The target is an XRE family transcriptional regulator from Eubacteriales, a family known for DNA-binding proteins; the sequence used may be a single domain of it.

Target sequence: MSISFGEFIKEKRIRSEHSLKEVAKEIGISAVYQSSIETGKRPAPSYEVLLKFKNALDLDGDEFGEMLDLAAKSKNARAVAFDIADYINENEIIRHTLRFALKNNVPESEWVDFLNTIIEKYN

The binder is a 74-residue minibinder that meets it with two helices.

Starting design: MSPEERQALFNEIKPVVEELVAINSDDQVVDMMEGLEAALKDPNLGPDIRVFYELTLDAFLEVLDEVKKKEILQ

Computed backbone of the complex, before any changes:
Amino acid sequence: MSISFGEFIKEKRIRSEHSLKEVAKEIGISAVYQSSIETGKRPAPSYEVLLKFKNALDLDGDEFGEMLDLAAKSKNARAVAFDIADYINENEIIRHTLRFALKNNVPESEWVDFLNTIIEKYN
Amino acid sequence: MSPEERQALFNEIKPVVEELVAINSDDQVVDMMEGLEAALKDPNLGPDIRVFYELTLDAFLEVLDEVKKKEILQ
Repeated sequence: MSISFGEFIKEKRIRSEHSLKEVAKEIGISAVYQSSIETGKRPAPSYEVLLKFKNALDLDGDEFGEMLDLAAKSKNARAVAFDIADYINENEIIRHTLRFALKNNVPESEWVDFLNTIIEKYN
Repeated sequence: MSPEERQALFNEIKPVVEELVAINSDDQVVDMMEGLEAALKDPNLGPDIRVFYELTLDAFLEVLDEVKKKEILQ
């Protein structure tokens, strides 16, 4: 189930019992502008503003990653979130790995195993 | 205008805004709010009409939150 960026922001704000005016004031944008974002009339804002939403809505790392994914897709269906785009663009070995995995239909279970290995090694 | 007079005016405005939000799309409601915001930027706007526009904008924001809370919590 995939929701839009605006729907994500609105849902997190309402479930945390914050009014639109309170959040807009905290991050320094107009309430009308924030309403236009939440309704989907305007696209996701800049990364600087996204970071302010993270802090205002007290999003954890997984929630923030989801927000960044939705923000990227709101601008381009094939876009990659800001935080990982530079990592991919700067690392040829990552791009080669992704292309190999794509060509060979590497299943999700392999990626889960790899993630668990990295977590254990670097946490 | 006194706090009591502002609240009384808000209470008269809110039902009208509830109807406007109910019969218009989200995009149309945002357009109305953008118009109010633009009008409020005019330094020559009379003080009574400024209060009316401020309260109307507040009503739009409050009603939109109320509608969305019902949709999410149901």

Helix 2 of the binder lies along target residues S30 to R42. There, binder M33, E34 and E37 rest against target V32, while binder D31 and E34 pair with the positive charge of target K41. Helix 3 covers target K10 to K21 and reaches A31 and V32. Its D58 and D65 form salt bridges with target K21 and R13, its L57 and L61 supply greasy contact, and its K68 sits near target K10, another positive charge.

Every structure and binding effect described here is a model's prediction, not an experimental finding. Each round changes two residues in the best design so far, and the mutations are kept only if the result is predicted to be better.

## Round 1: K41F and K68Y

Problem: Two binder lysines become aromatic, K41F on helix 2 and K68Y on helix 3. Does trading charge for rings help?

Solution: The pair is expected to help, by a large margin, and both mutations are carried forward. Binder K68 sat against target K10, where like charges face each other. Y68 still touches K10 and adds I14, so relief of that repulsion may contribute. Binder residue 41 has no steady target contact before or after, so its share is unknown.

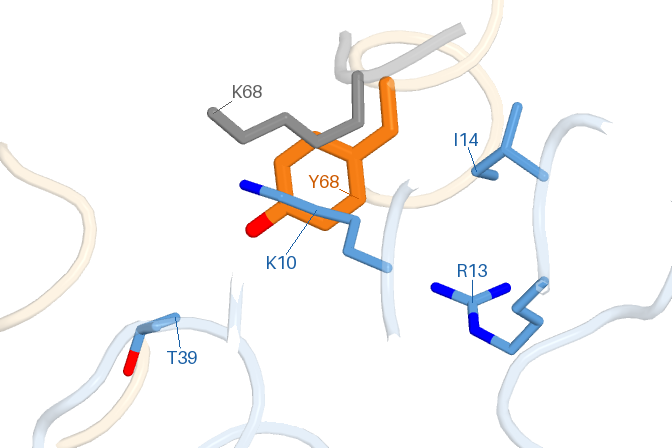
Close-up of K68Y near target K10, R13, I14 and T39, with the old side chain gray, the new one orange and the target's residues blue. In every panel, a dashed line is a polar contact in that particular model; the text counts only contacts that most of the models share.

## Round 2: L57V and Y68P

Problem: On helix 3, L57V trims a greasy side chain and Y68P puts in a proline. Can the helix take both?

Solution: This variant is far inferior by the score, and the best design so far stays. L57 rested on target V32, and Y68 on K10 and I14. With the changes, the model no longer places the binder reliably, so no new contacts can be read. Proline tends to disrupt helices, which is a likely part of the problem, though the pair was not separated.

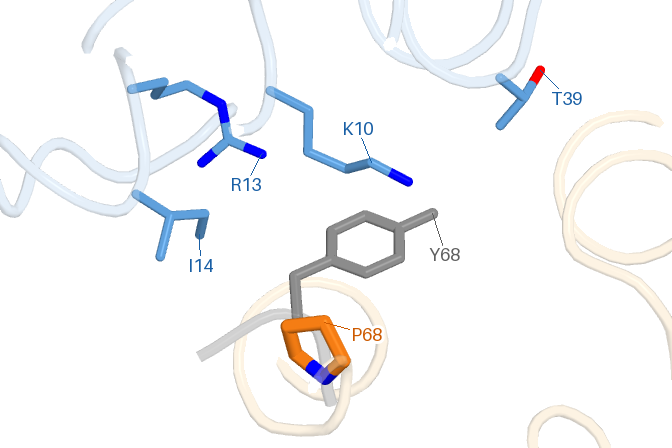
Close-up of Y68P, laid onto the earlier design's pose, near target K10, R13, I14 and T39.

## Round 3: L61Y and L73V

Problem: Two helix 3 leucines change size: L61Y grows and gains a ring, L73V shrinks. Is there room for either?

Solution: Together they are expected to hurt badly, so neither is kept. L61 had been lying against target K21 and A31, and L73 against I14 and R15. The new pose is too uncertain to show what replaces those contacts. One inference is that leucine's size suits these spots better than a bulkier or a smaller side chain.

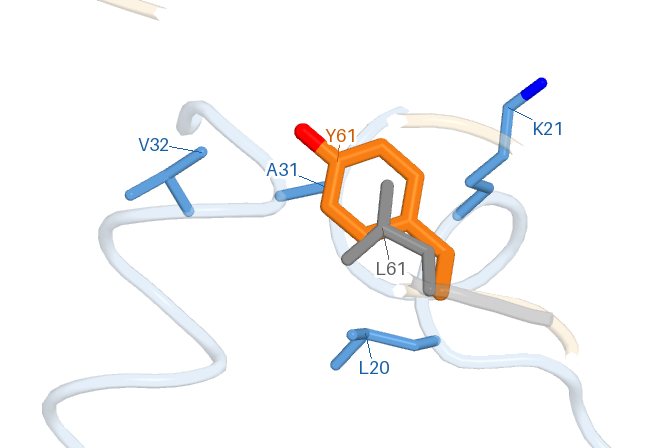
Close-up of L61Y near target L20, K21, A31 and V32.

## Round 4: E37H and K69I

Problem: E37H swaps an acid for a ring on helix 2, and K69I swaps a charge for a greasy side chain on helix 3. What does the interface make of that?

Solution: By the score the double mutant is inferior, and the best design so far is unchanged. E37 had a hydrogen bond to target S30 and contact with V32; H37 keeps only the second. I69 touches target I14, just as K69 did. The lost hydrogen bond is the visible difference and may explain the drop.

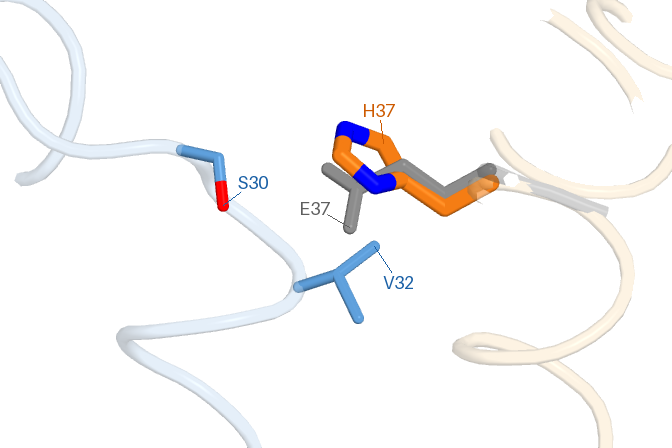
Close-up of E37H near target S30 and V32.

## Round 5: E34I and L57E

Problem: Here the chemistry runs in both directions: E34I on helix 2 turns acid into grease, and L57E on helix 3 turns grease into acid. Does the trade balance?

Solution: It is expected to hurt, and both changes are dropped. E34 held a salt bridge with target K41 and leaned on V32; I34 has only faint contact with either. E57 still meets V32. Binder D27 picks up a salt bridge with K41 and V30 reaches S35, but E37 loses its hydrogen bond to S30. Isoleucine cannot pair with a lysine's charge, a plausible cost here.

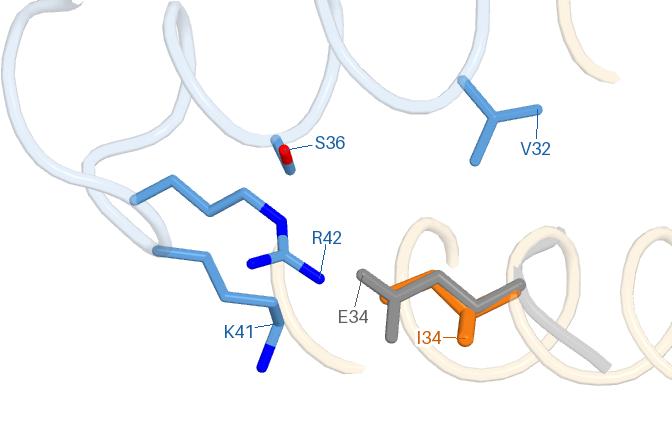
Close-up of E34I near target V32, S36, K41 and R42.

## Round 6: M33Y and E37S

Problem: Two neighbouring turns of helix 2 are altered, with M33Y adding a ring and E37S leaving a short polar side chain. Will the helix still sit well?

Solution: The answer is a far inferior score, and the earlier residues stay. M33 rested on target V32; E37 touched V32 too and hydrogen-bonded to S30. No dependable placement emerges for the new pair. Serine is much shorter than glutamate and uncharged, so it may not replace what E37 offered, but the round cannot say which change matters more.

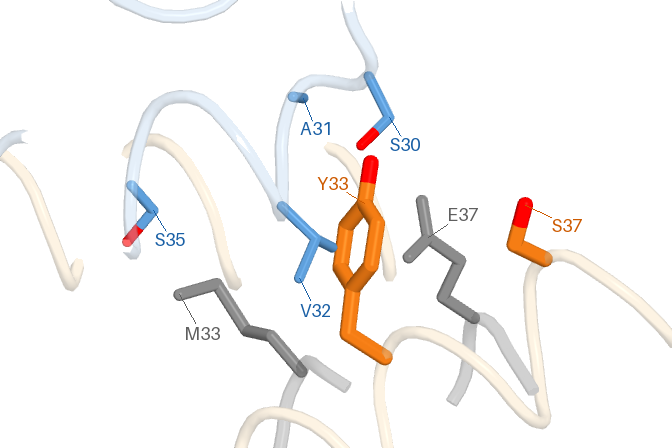
Close-up of M33Y and E37S near target S30, A31, V32 and S35.

## Round 7: D26P and Y68E

Problem: D26P places a proline in helix 2, while Y68E gives helix 3 an acid near a basic patch of the target. Could the new charge pay off?

Solution: The combination is expected to hurt, and Y68 and D26 remain. E68 does gain salt bridges with target K10 and R13 and keeps touching K10 and I14, yet it also lies close to target E38, a like charge. P26 retains only a trace of D26's contact with T39. That repulsion, or the proline's strain on the helix, may outweigh the new salt bridges.

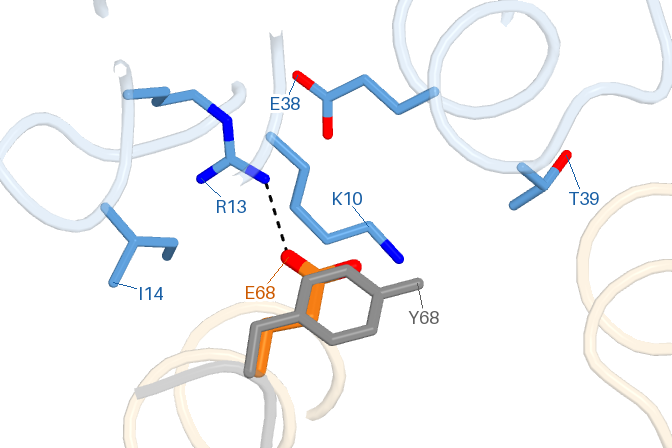
Close-up of Y68E near target K10, R13, I14, E38 and T39.

## Round 8: M33E and I72L

Problem: M33E puts a charge in place of a greasy side chain on helix 2, and I72L is a gentle reshaping on helix 3. How much do they matter?

Solution: A great deal, by the score: the variant is far inferior and is set aside. M33 rested on target V32. I72 touched K10, E11, I14 and R15, and its backbone hydrogen-bonded to R15. The variant's own pose is unreliable. A charged side chain facing greasy V32 is a likely handicap, while the part played by I72L stays open.

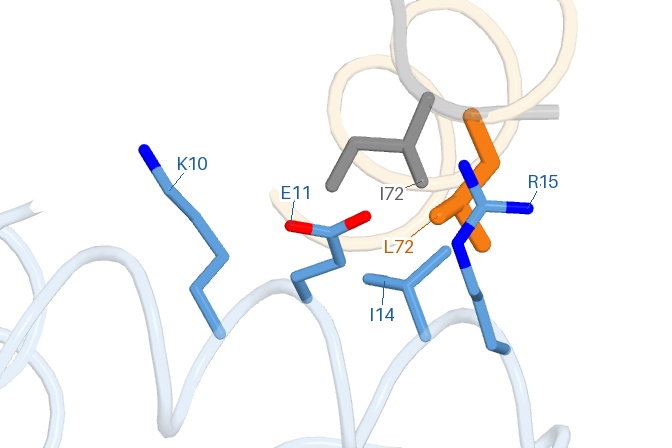
Close-up of I72L, laid onto the earlier design's pose, near target K10, E11, I14 and R15.

## Round 9: D27R and E34P

Problem: Helix 2 loses two acids, as D27R reverses a charge and E34P brings in a proline. Can new contacts make up for them?

Solution: Not according to the prediction, which is inferior; the best design so far holds. R27 gains hydrogen bonds to the backbone of target T39 and G40, but it also lies against K41, another positive charge. P34 still touches V32 and loses the salt bridge with K41. Elsewhere D26 gains a salt bridge with K10, V30 trades K41 for S35, and L61 leaves K21. Losing negative charge beside K41 may be the main cost.

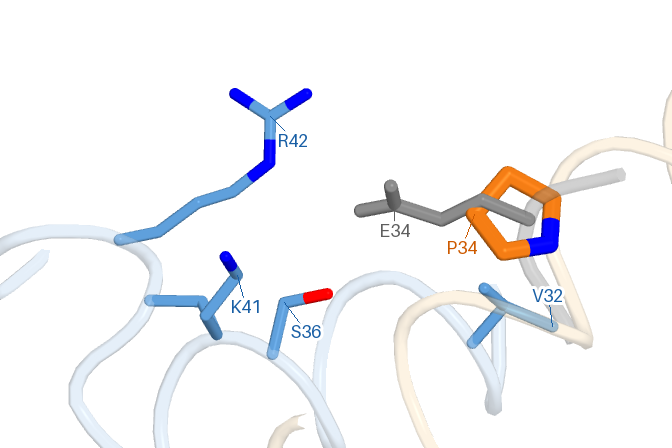
Close-up of E34P near target V32, S36, K41 and R42.

## Round 10: D31N and E37G

Problem: Two more helix 2 acids are neutralised. D31N keeps a similar shape without the charge, and E37G removes the side chain. Is the charge needed?

Solution: The pair is expected to hurt severely, so D31 and E37 stay. D31 formed a salt bridge with target K41, and E37 combined a hydrogen bond to S30 with contact on V32. The model gives no trustworthy pose for the variant. Asparagine cannot form the salt bridge, and glycine has no side chain to offer and loosens helices; either could be responsible.

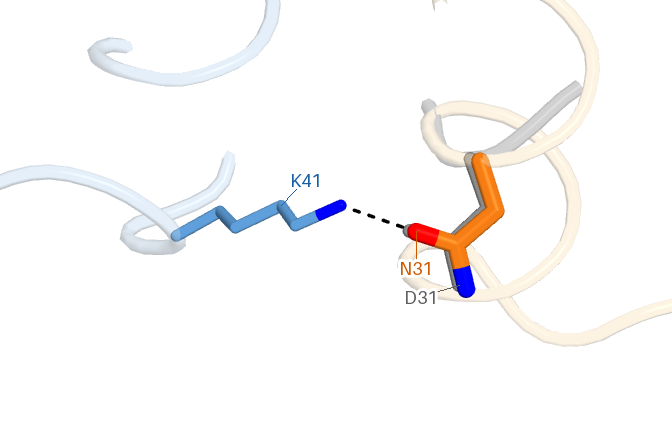
Close-up of D31N near target K41.

## Round 11: D26E and V30Q

Problem: D26E lengthens an acid and V30Q turns a greasy side chain polar, both on helix 2. Does this edge of the interface prefer reach and polarity?

Solution: The variant is superior by the score, a plain gain, and both mutations join the best design so far. E26 keeps D26's contact with target T39 and adds a salt bridge with K10. Q30 hydrogen-bonds to S35 and to the backbone of V32, and touches S35, S36 and K41; V30 could only lie against S36, T39 and K41. A polar side chain plausibly suits these polar neighbours, though the two effects are not separated.

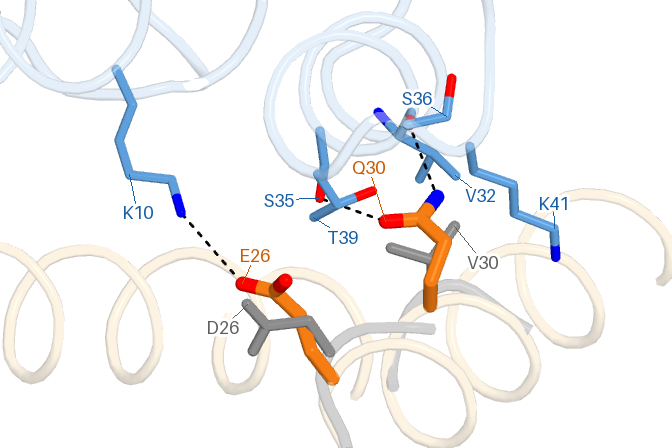
Close-up of V30Q and D26E near target K10, V32, S35, S36, T39 and K41.

## Round 12: D31Y and I72K

Problem: D31Y exchanges an acid for a ring on helix 2, and I72K exchanges grease for a positive charge on helix 3. Where does that leave the two helices?

Solution: It leaves them far worse off in the prediction, and neither mutation is kept. Y31 finds no steady partner, so the salt bridge with target K41 is gone. K72 gains a salt bridge with E11 but gives up I72's broader contact with K10, I14 and R15. E34 also leaves V32, and K69 and L73 leave I14. One new salt bridge seems not to repay that loss.

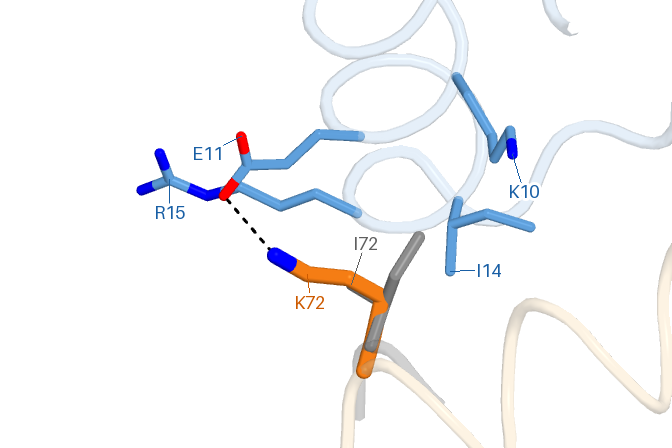
Close-up of I72K near target K10, E11, I14 and R15.

## Round 13: L61R and D65Y

Problem: On helix 3, L61R introduces a positive charge and D65Y removes a negative one. Does the target welcome the shift?

Solution: A large loss is expected, and the best design so far is untouched. L61 lay against target K21 and A31. D65 formed a salt bridge with R13, touched S19 and hydrogen-bonded to the backbone of L20. No replacement contacts can be trusted. This face of the target is rich in positive charge, so the shift probably works against binding.

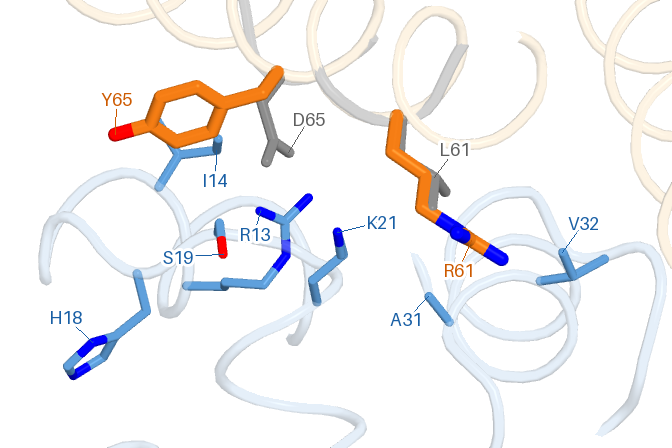
Close-up of D65Y and L61R, laid onto the earlier design's pose, near target R13, I14, H18, S19, K21, A31 and V32.

## Round 14: Q30V and Y68N

Problem: Q30V returns helix 2 to its original valine, and Y68N puts a small polar side chain on helix 3. Are Q30 and Y68 worth keeping?

Solution: The variant is inferior by the score, so both stay. V30 touches target S36, T39 and K41 but loses Q30's hydrogen bonds to S35 and the backbone of V32. N68 still meets K10 and I14, though it is smaller than tyrosine and has no ring. The lost hydrogen bonds are a reasonable suspect, with some doubt because both positions changed.

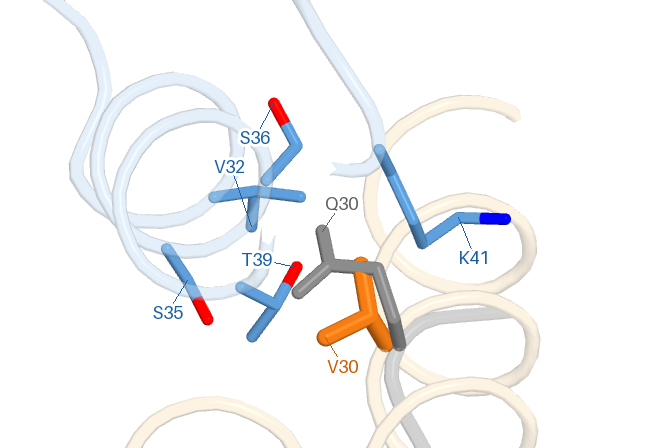
Close-up of Q30V near target V32, S35, S36, T39 and K41.

## Round 15: E26D and D31E

Problem: Two helix 2 acids swap lengths: E26D is shorter, D31E is longer. Does one methylene matter?

Solution: Hardly at all; the score is level, and the best design so far keeps E26 and D31. The contacts suggest otherwise. D26 has no steady partner, E31 has only a weak hold on target K41, and E34 leaves V32, while L64 gains contact with L20. These changes do not explain the even result, though the negative charge is preserved at both positions.

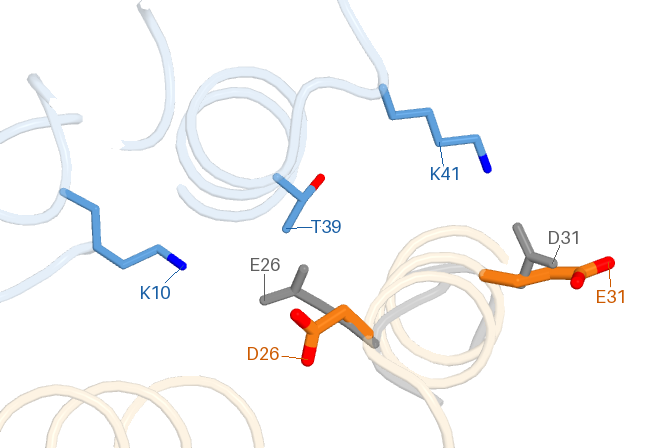
Close-up of E26D and D31E near target K10, T39 and K41.

## Round 16: Q30R and L64V

Problem: Q30R gives helix 2 a long positive side chain, and L64V slightly trims helix 3. Can the binder hold its position?

Solution: It shifts on the target, and the variant is expected to be far weaker, so Q30 and L64 stay. R30 hydrogen-bonds to target S35 and T39 but loses the bond to V32's backbone. V64 has only slight contact, as L64 did. E26 loses K10 and T39, and D31 loses its salt bridge with K41. New contacts appear: E37 to the backbone of A31, D65 to K10, and Y68 to T39. Arginine's repulsion from nearby K41 may drive the shift.

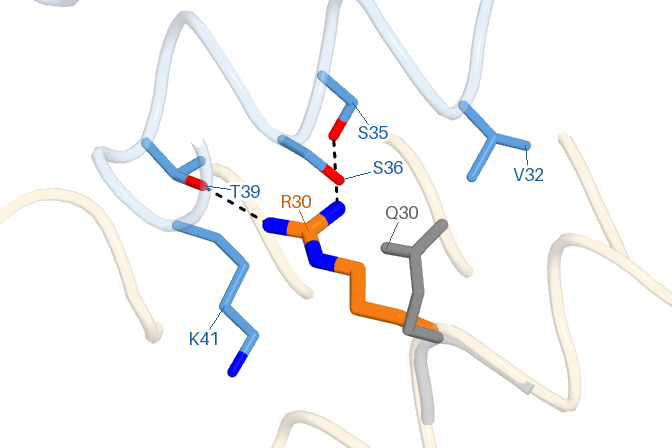
Close-up of Q30R near target V32, S35, S36, T39 and K41, with the old binder laid onto the new pose.

## Round 17: D58N and L73Y

Problem: D58N removes a charge and L73Y adds a ring, both on helix 3. Do the gentler substitutions pass?

Solution: They are expected to hurt, and neither is adopted. N58 keeps a hydrogen bond to target K21 in place of D58's salt bridge. Y73 touches R15 but not I14, which L73 also covered. Nearby, I72 loses contact with K10 and its backbone hydrogen bond to R15. A weaker charge pairing and a poorer greasy fit could each contribute.

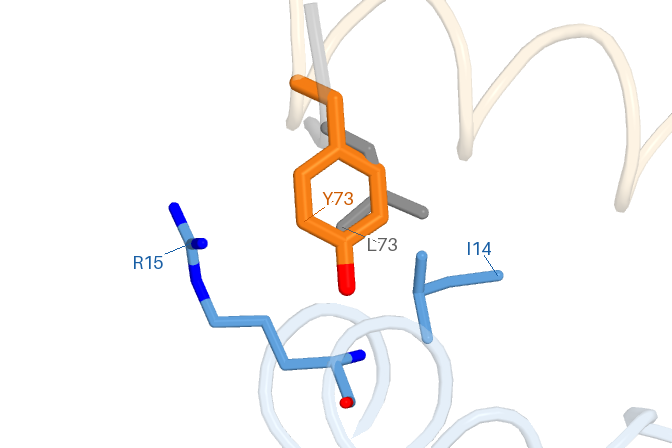
Close-up of L73Y near target I14 and R15.

## The best design overall

The best design is the one from round 11. It carries K41F, K68Y, D26E and V30Q, and is predicted to be far superior to the start.

Final design: MSPEERQALFNEIKPVVEELVAINSEDQVQDMMEGLEAALFDPNLGPDIRVFYELTLDAFLEVLDEVYKKEILQ

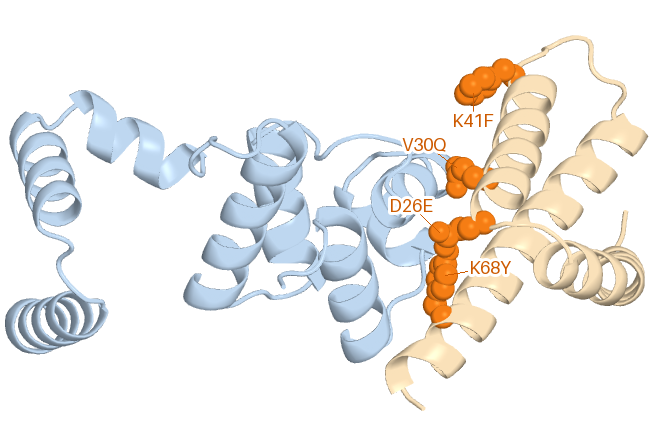
The whole final complex, target pale blue and binder pale orange, with the side chains that differ from the start as orange spheres.

## What this target wants from a binder

The predictions favor negative charge facing the target's lysines and arginines. On the binder, that means acids at 31 and 34 for target K41, at 58 for K21 and at 65 for R13. Position 26 accepts either acid, and E37 earns its place through S30 and V32. Every variant that removed an acid at one of these positions scored worse, though always alongside a second mutation.

Between the charges, the predictions favor fitted greasy side chains: M33 and L57 at target V32, L61 at A31, and I72 and L73 around I14. Even modest changes of size or shape there appeared only in losing pairs. Position 30 favors an uncharged polar side chain, with glutamine ahead of valine and arginine. Position 68 favors tyrosine; lysine, proline, glutamate and asparagine all belong to weaker designs.

What to avoid is added positive charge near target K10, K21 or K41, prolines within the helices, and a new salt bridge bought by giving up broad contact. The roles of F41 and K69 remain unresolved, since no round isolates them.